User: What is the target, and where does the binder sit?

Advisor: It is the beta subunit of sulfopyruvate decarboxylase from Chloroflexota, possibly just one domain of it. The site is mostly helical and largely nonpolar, with polar residues at its margins.

User: Here is the target sequence: MSLFTRLEAIEIIMSELNDNDLVISTTGMISREVFYIKERTSNFYMIGSMGLASSFGLGIAMINKSKRVIVLDGDGSLLMSLNTLPLPKYLGISNFLHICLDNGLYQSTGSQKTISNSLDFKLITKSMGYENSYLIEGNQYELKNLIRFIPESLSFVNIKVSQEQDLEVPRVSIEPETICSRFSEHCSEK

And the starting 63-residue minibinder: RREALDRLRDIVEDYLDHGTPFSREQIISALEAAIFVAAKEADDEDDEEEIEELEELLLEALR

Structure prediction before any mutation:
Amino acid sequence: MSLFTRLEAIEIIMSELNDNDLVISTTGMISREVFYIKERTSNFYMIGSMGLASSFGLGIAMINKSKRVIVLDGDGSLLMSLNTLPLPKYLGISNFLHICLDNGLYQSTGSQKTISNSLDFKLITKSMGYENSYLIEGNQYELKNLIRFIPESLSFVNIKVSQEQDLEVPRVSIEPETICSRFSEHCSEK
Amino acid sequence: RREALDRLRDIVEDYLDHGTPFSREQIISALEAAIFVAAKEADDEDDEEEIEELEELLLEALR
């Protein structure tokens, strides 16, 4: 088994983005891992309820058409927001890259299995109007190449990752107000 | 973008009238994000009118 960890997947994703890419990460461990790997003023770390990152990202992408909006979900948060999958097409949004870091577990609830292992998110998102839907299973070169060359049109990537390593990452230490103010300033830059 | 605003208005109005398949939190999150960016990107009177429309929709969703 050669599945990479969620941390490794995030490292690859963040290394292939340009400075103008906006990243919105779901609450909890994924936000902490993005913060640890590559903190940027163009990162928005969701707090509070799980399942809101895609809604927030859609609001951004609807208004700012010049920057790519990237949403980093876990399979648990994606399952809580399946009802939003038709919205990018319905709202005419194309600058949206939706990534699911899929380990089949709820990290915040003691690593209970999710139903994500029985679902085909690639097929689901394609059916919901995503123009490009991908599945990545354990090939780091394939992931790196995909992120580098992925079309600018509405896209979804399901990345199968192994269970979390016993590595402790820090909490996001930036005040919510500061996250908001620096993110909105970055959105207004050319 | 006008089309996107019109379609978002339809979603909020359906929520208020019928209870949409979208949660109140999802609607609010999308609206707050849109206002947040629109306020920073506003250039002209048309942009200001769009912000006012988004703010009205947010107030309706909060009721």

What kind of evidence is there?

Advisor: All structures and effects on binding come from a model, with nothing measured in an assay. Each mutant is compared with the parent sequence, the best binder so far.

User: Does the mutant with A30L and V37A, both in the binder's second helix, retain less predicted affinity than the parent sequence?

Advisor: No, it holds more. A30 only grazes the target's S55 and G59, whereas leucine rests against both, plausibly filling the space beside these small residues. At 37, alanine keeps valine's contacts with the target's I60 and I63 but gives up C187, which the binder's F36 picks up. Neither substitution can be credited alone, and both carry forward.

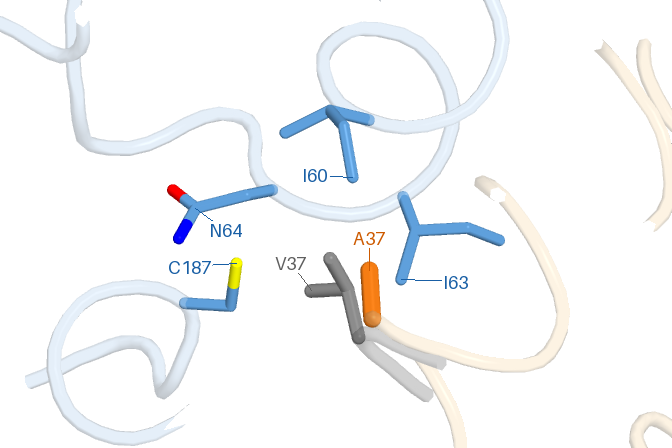
V37A beside the target's I60, I63, N64 and C187, with the old side chain gray, the new one orange and target residues blue. Throughout, dashed lines are the polar contacts of just the one model drawn; the discussion ignores those that don't recur across predictions.

User: In the model, does I11R tighten or loosen the complex?

Advisor: It loosens it greatly. Both side chains lie against the target's Y90 from the first helix, so the contacts alone don't explain the loss. Possibly a charged group is costly where isoleucine offers a compact, nonpolar surface. I11 stays.

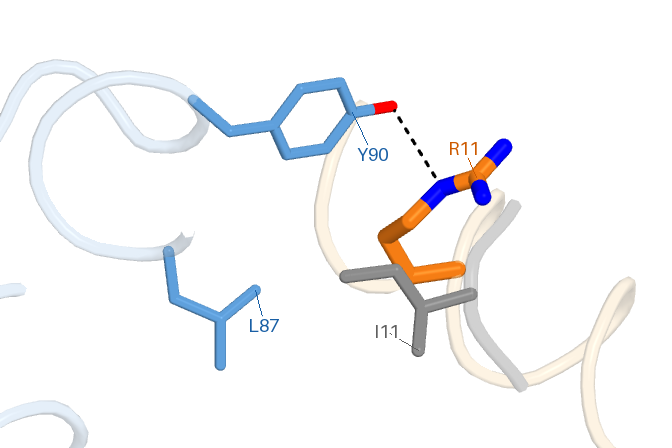
I11R near the target's L87 and Y90.

User: How would A33F change the interaction?

Advisor: It is predicted to weaken it severely. A33, in the second helix, nestles against the target's F56, G59 and I60. With phenylalanine the model finds no reliable binding arrangement, which suggests there is no room for a ring. Alanine stays.

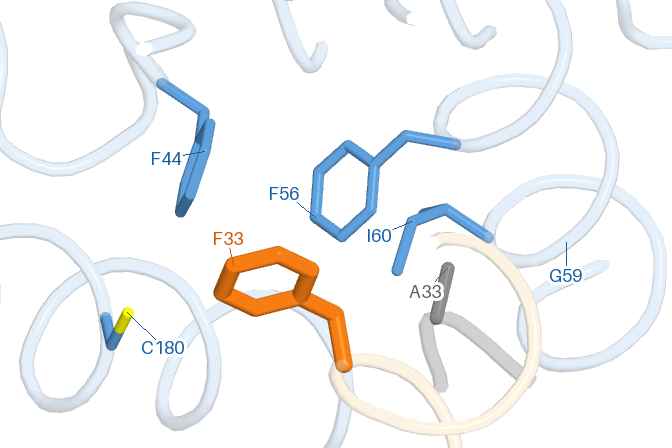
A33F with the target's F56, G59 and I60.

User: Does R7V do anything to binding at all?

Advisor: Not really, it is predicted to be about neutral. R7, in the first helix, leans on the target's Y90 and hydrogen-bonds to its backbone. Valine loses that bond but touches Y90 and L91. The binder's A4 and L8 also reach L91, and its D43 forms a salt bridge with the target's K190, while I11 leaves Y90. These shifts may cancel out. The parent keeps R7.

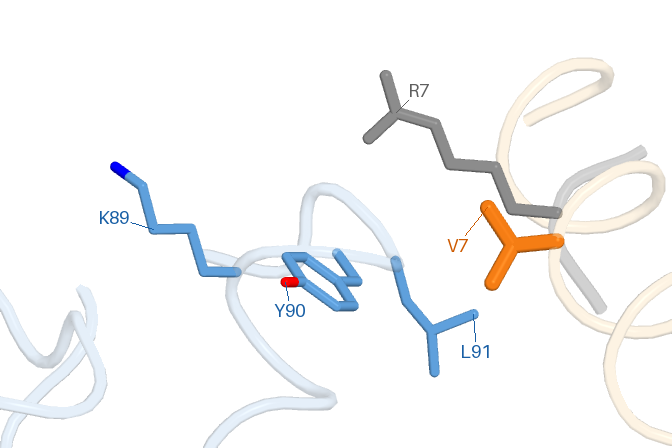
R7V beside the target's K89, Y90 and L91.

User: For Q26F, which way does predicted binding move?

Advisor: Downward: it deteriorates. Q26, in the second helix, hydrogen-bonds to the target's N83 and touches T84. Phenylalanine meets S55, T84 and L87, and its backbone bonds to S55, but the N83 bond is gone. The added contact apparently cannot replace that polar pairing, so glutamine stays.

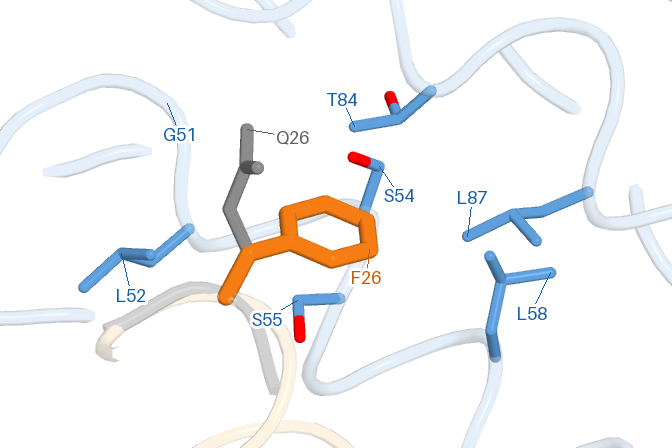
Q26F among the target's S55, L58, T84 and L87.

User: Does the A33W mutant retain less predicted affinity than the parent sequence?

Advisor: Yes, far less. Alanine's fit against the target's F56, G59 and I60 gives way to a complex the model cannot place with confidence. Like phenylalanine, tryptophan is probably too bulky, and it is dropped.

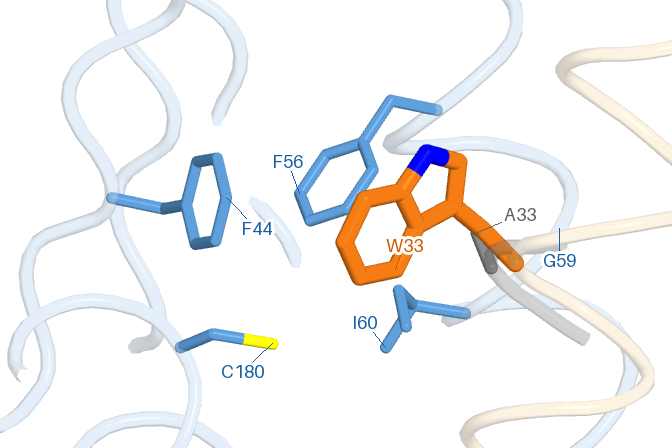
A33W with the target's F56, G59 and I60.

User: Does F36M tighten or loosen the modelled complex?

Advisor: It tightens it. From the second helix, F36 touches the target's C180, F183, S184 and C187. Methionine exchanges C187 for F56, and the binder's K40 takes over C187. A flexible nonpolar chain may follow this surface better than a rigid ring. M36 joins the parent sequence.

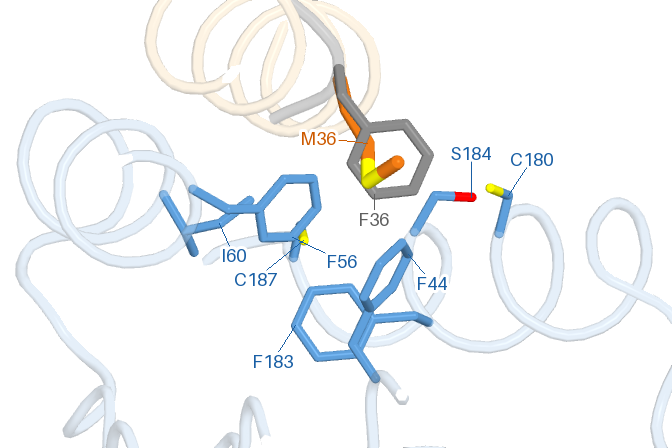
F36M among the target's F56, C180, F183, S184 and C187.

User: How would E41L change the interaction?

Advisor: It would weaken it sharply, by prediction. E41, late in the second helix, touches the target's I63, N64 and E189 and hydrogen-bonds to N64. Leucine would remove the like-charge pairing with E189, yet no dependable complex emerges. The bond to N64, which leucine cannot make, may matter more. E41 stays.

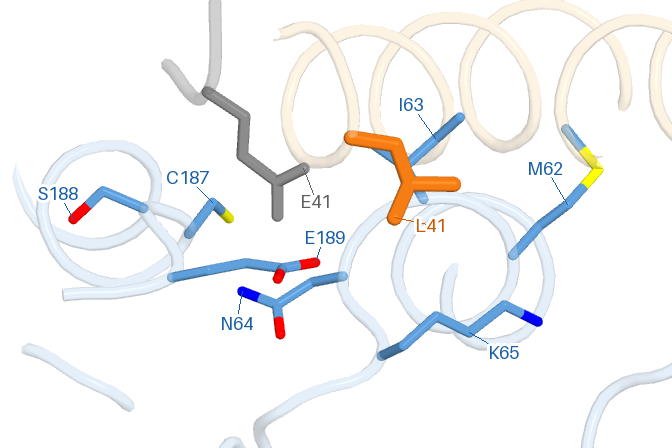
E41L laid onto the earlier design's pose, near the target's I63, N64 and E189.

User: With M36 in place, does A33F do anything to binding?

Advisor: Yes, it greatly weakens predicted binding. Alanine still sits against the target's F56, G59 and I60, and phenylalanine again leaves the binder's position uncertain. The change one turn away evidently frees no room, and the parent stands.

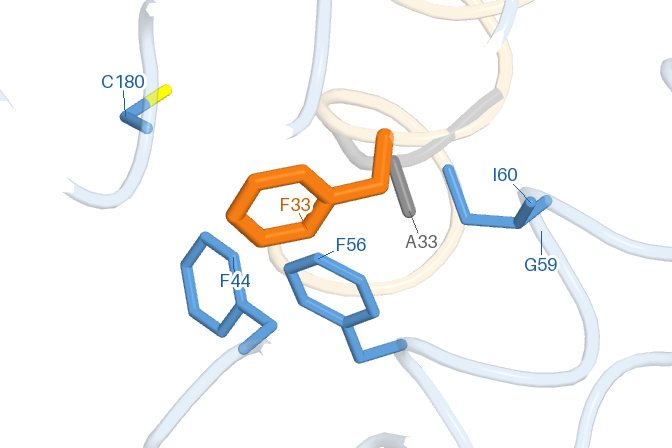
A33F with the target's F44, F56, G59 and I60.

User: For A33E, what is the direction of any predicted change?

Advisor: Steeply downward. No trustworthy arrangement replaces alanine's contacts with the target's F56, G59 and I60. Glutamate has no ring but is still larger, and it would probably bury a charge against nonpolar residues. It is not kept.

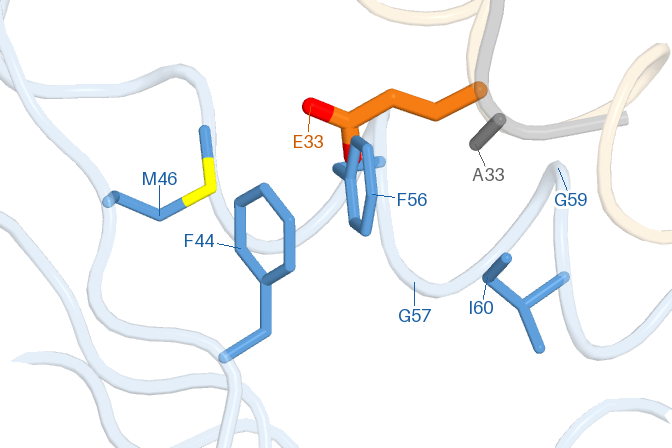
A33E laid onto the earlier design's pose, near the target's F56, G59 and I60.

User: Does the A33H mutant retain less predicted affinity than the parent sequence?

Advisor: Yes, much less. Histidine keeps the target's F56 but loses G59 and I60. The binder's A4, L30 and M36 also part from the target's M62, S55 and F56, respectively. This suggests that extra bulk at 33 pushes the binder out of its seat. A33 remains.

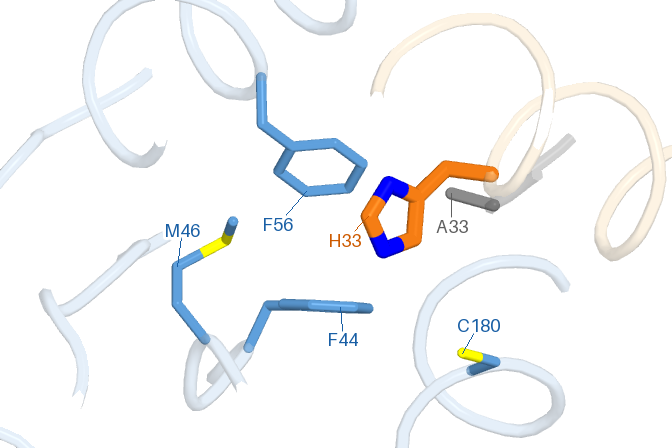
A33H near the target's F44, M46 and F56, with the old binder laid onto the new pose.

User: Do A4S and E41L together tighten or loosen the modelled complex?

Advisor: They loosen it greatly. In the parent, A4 of the first helix touches the target's M62, and E41 bonds to N64. The mutant has no convincing placement. E41L does comparable harm alone, so serine's own effect cannot be read. Neither substitution is kept.

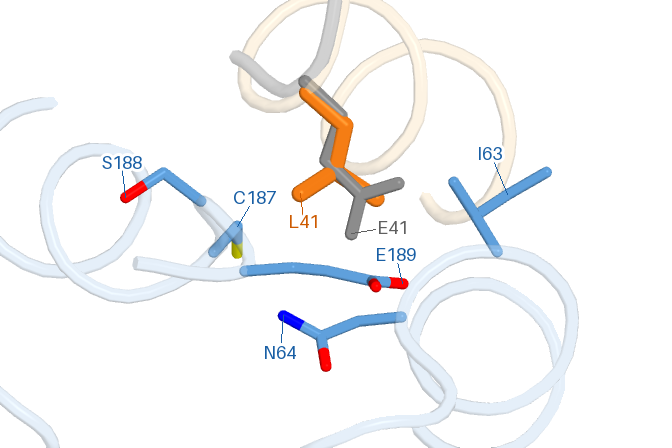
E41L from the double mutant, laid onto the earlier design's pose near the target's I63, N64 and E189.

User: How would S29R change the interaction?

Advisor: It likely wouldn't change it, according to the model. S29, in the second helix, only brushes the target's M46, L52, S55 and F56. Arginine settles against L52, while the binder's M36 loses the target's C180. There seems to be room for a long side chain but little to gain, so serine stays.

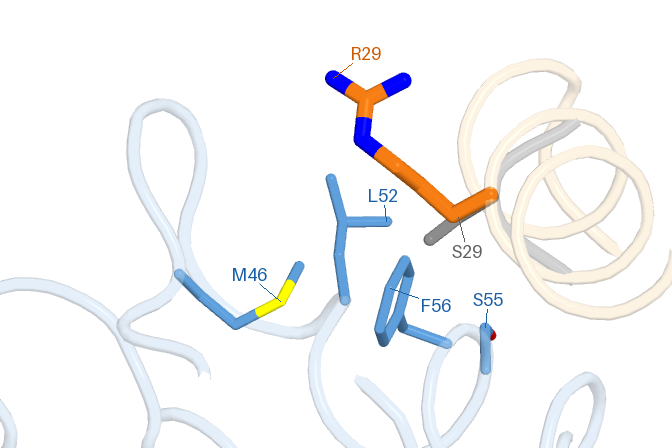
S29R near the target's M46, L52, S55 and F56.

User: Does F22L do anything to binding?

Advisor: Yes, it is predicted to strengthen it. F22, in the loop between the first two helices, touches the target's N83 and L87. Leucine keeps both and adds T84, perhaps because it tucks in more closely. The binder's L5 also gains the target's M62, although M36 loses C180 and E41 keeps only its hydrogen bond to N64. L22 carries forward.

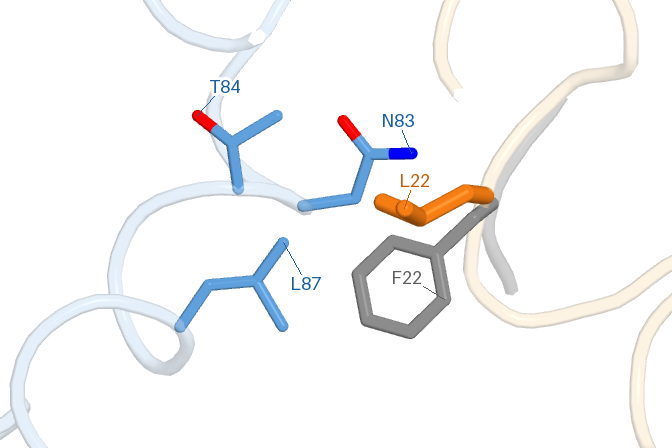
F22L beside the target's N83, T84 and L87.

User: For E41L on this parent sequence, which way does predicted binding go?

Advisor: Far downward. Glutamate's remaining contact is the hydrogen bond to the target's N64, and with leucine the model again cannot settle on a complex. That supports the inference that this bond matters. E41 stays.

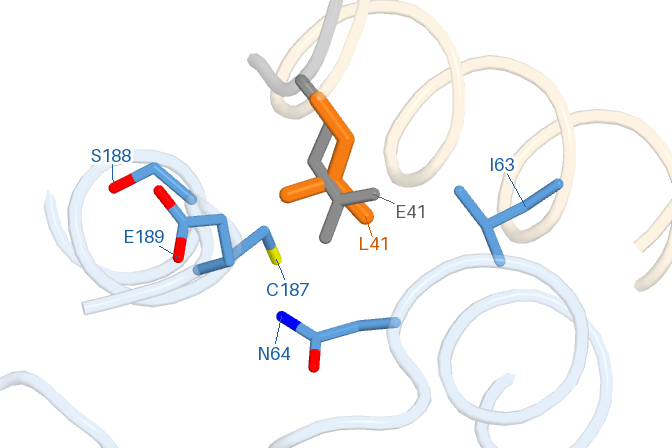
E41L laid onto the earlier design's pose, near the target's I63, N64 and S188.

User: Does the D43R mutant retain less predicted affinity than the parent sequence?

Advisor: No, it retains about the same. Neither side chain makes lasting contact with the target from this loop, which may be why reversing the charge matters little. The binder's M36 loses the target's F183, without evident cost. D43 stays.

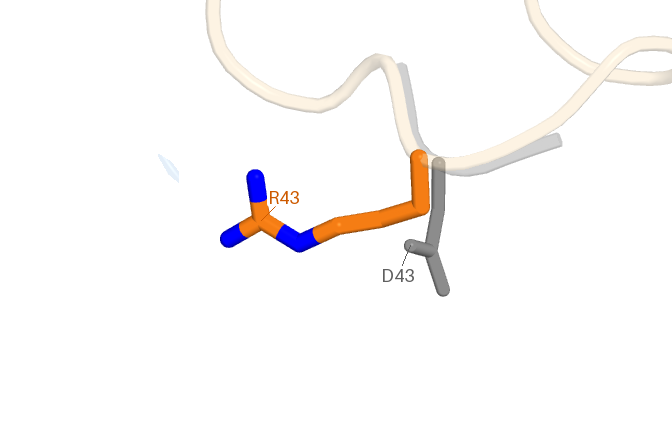
D43R, with no target residue close enough to be drawn.

User: Which design comes out best overall?

Advisor: The one carrying F22L, A30L, F36M and V37A. It is predicted to bind far better than the start, with a confidently modelled interface.

Its sequence is: RREALDRLRDIVEDYLDHGTPLSREQIISLLEAAIMAAAKEADDEDDEEEIEELEELLLEALR

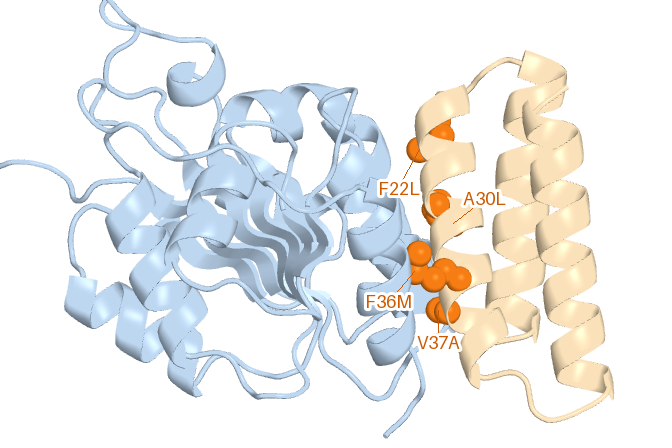
The whole final complex, with the target pale blue, the binder pale orange and side chains that differ from the start as orange spheres.

User: So what does this target want from a binder?

Advisor: The predictions favor a second helix lying close along the target's S55 to I63. Alanine suits binder position 33, where every larger replacement tried does much worse. Leucine at 30 and alanine at 37 are favored as a pair. Methionine at 36, against the target's F56 and F183, and leucine at 22, against N83, T84 and L87, both outdo phenylalanine.

The predictions also favor keeping the binder's Q26 and E41 as hydrogen-bond partners for the target's N83 and N64, and its I11 against Y90. Positions 7, 29 and 43 tolerate the substitutions tried without gaining from them. The changes to avoid are bulk at 33, arginine at 11, and nonpolar replacements that give up the polar pairings at 26 and 41.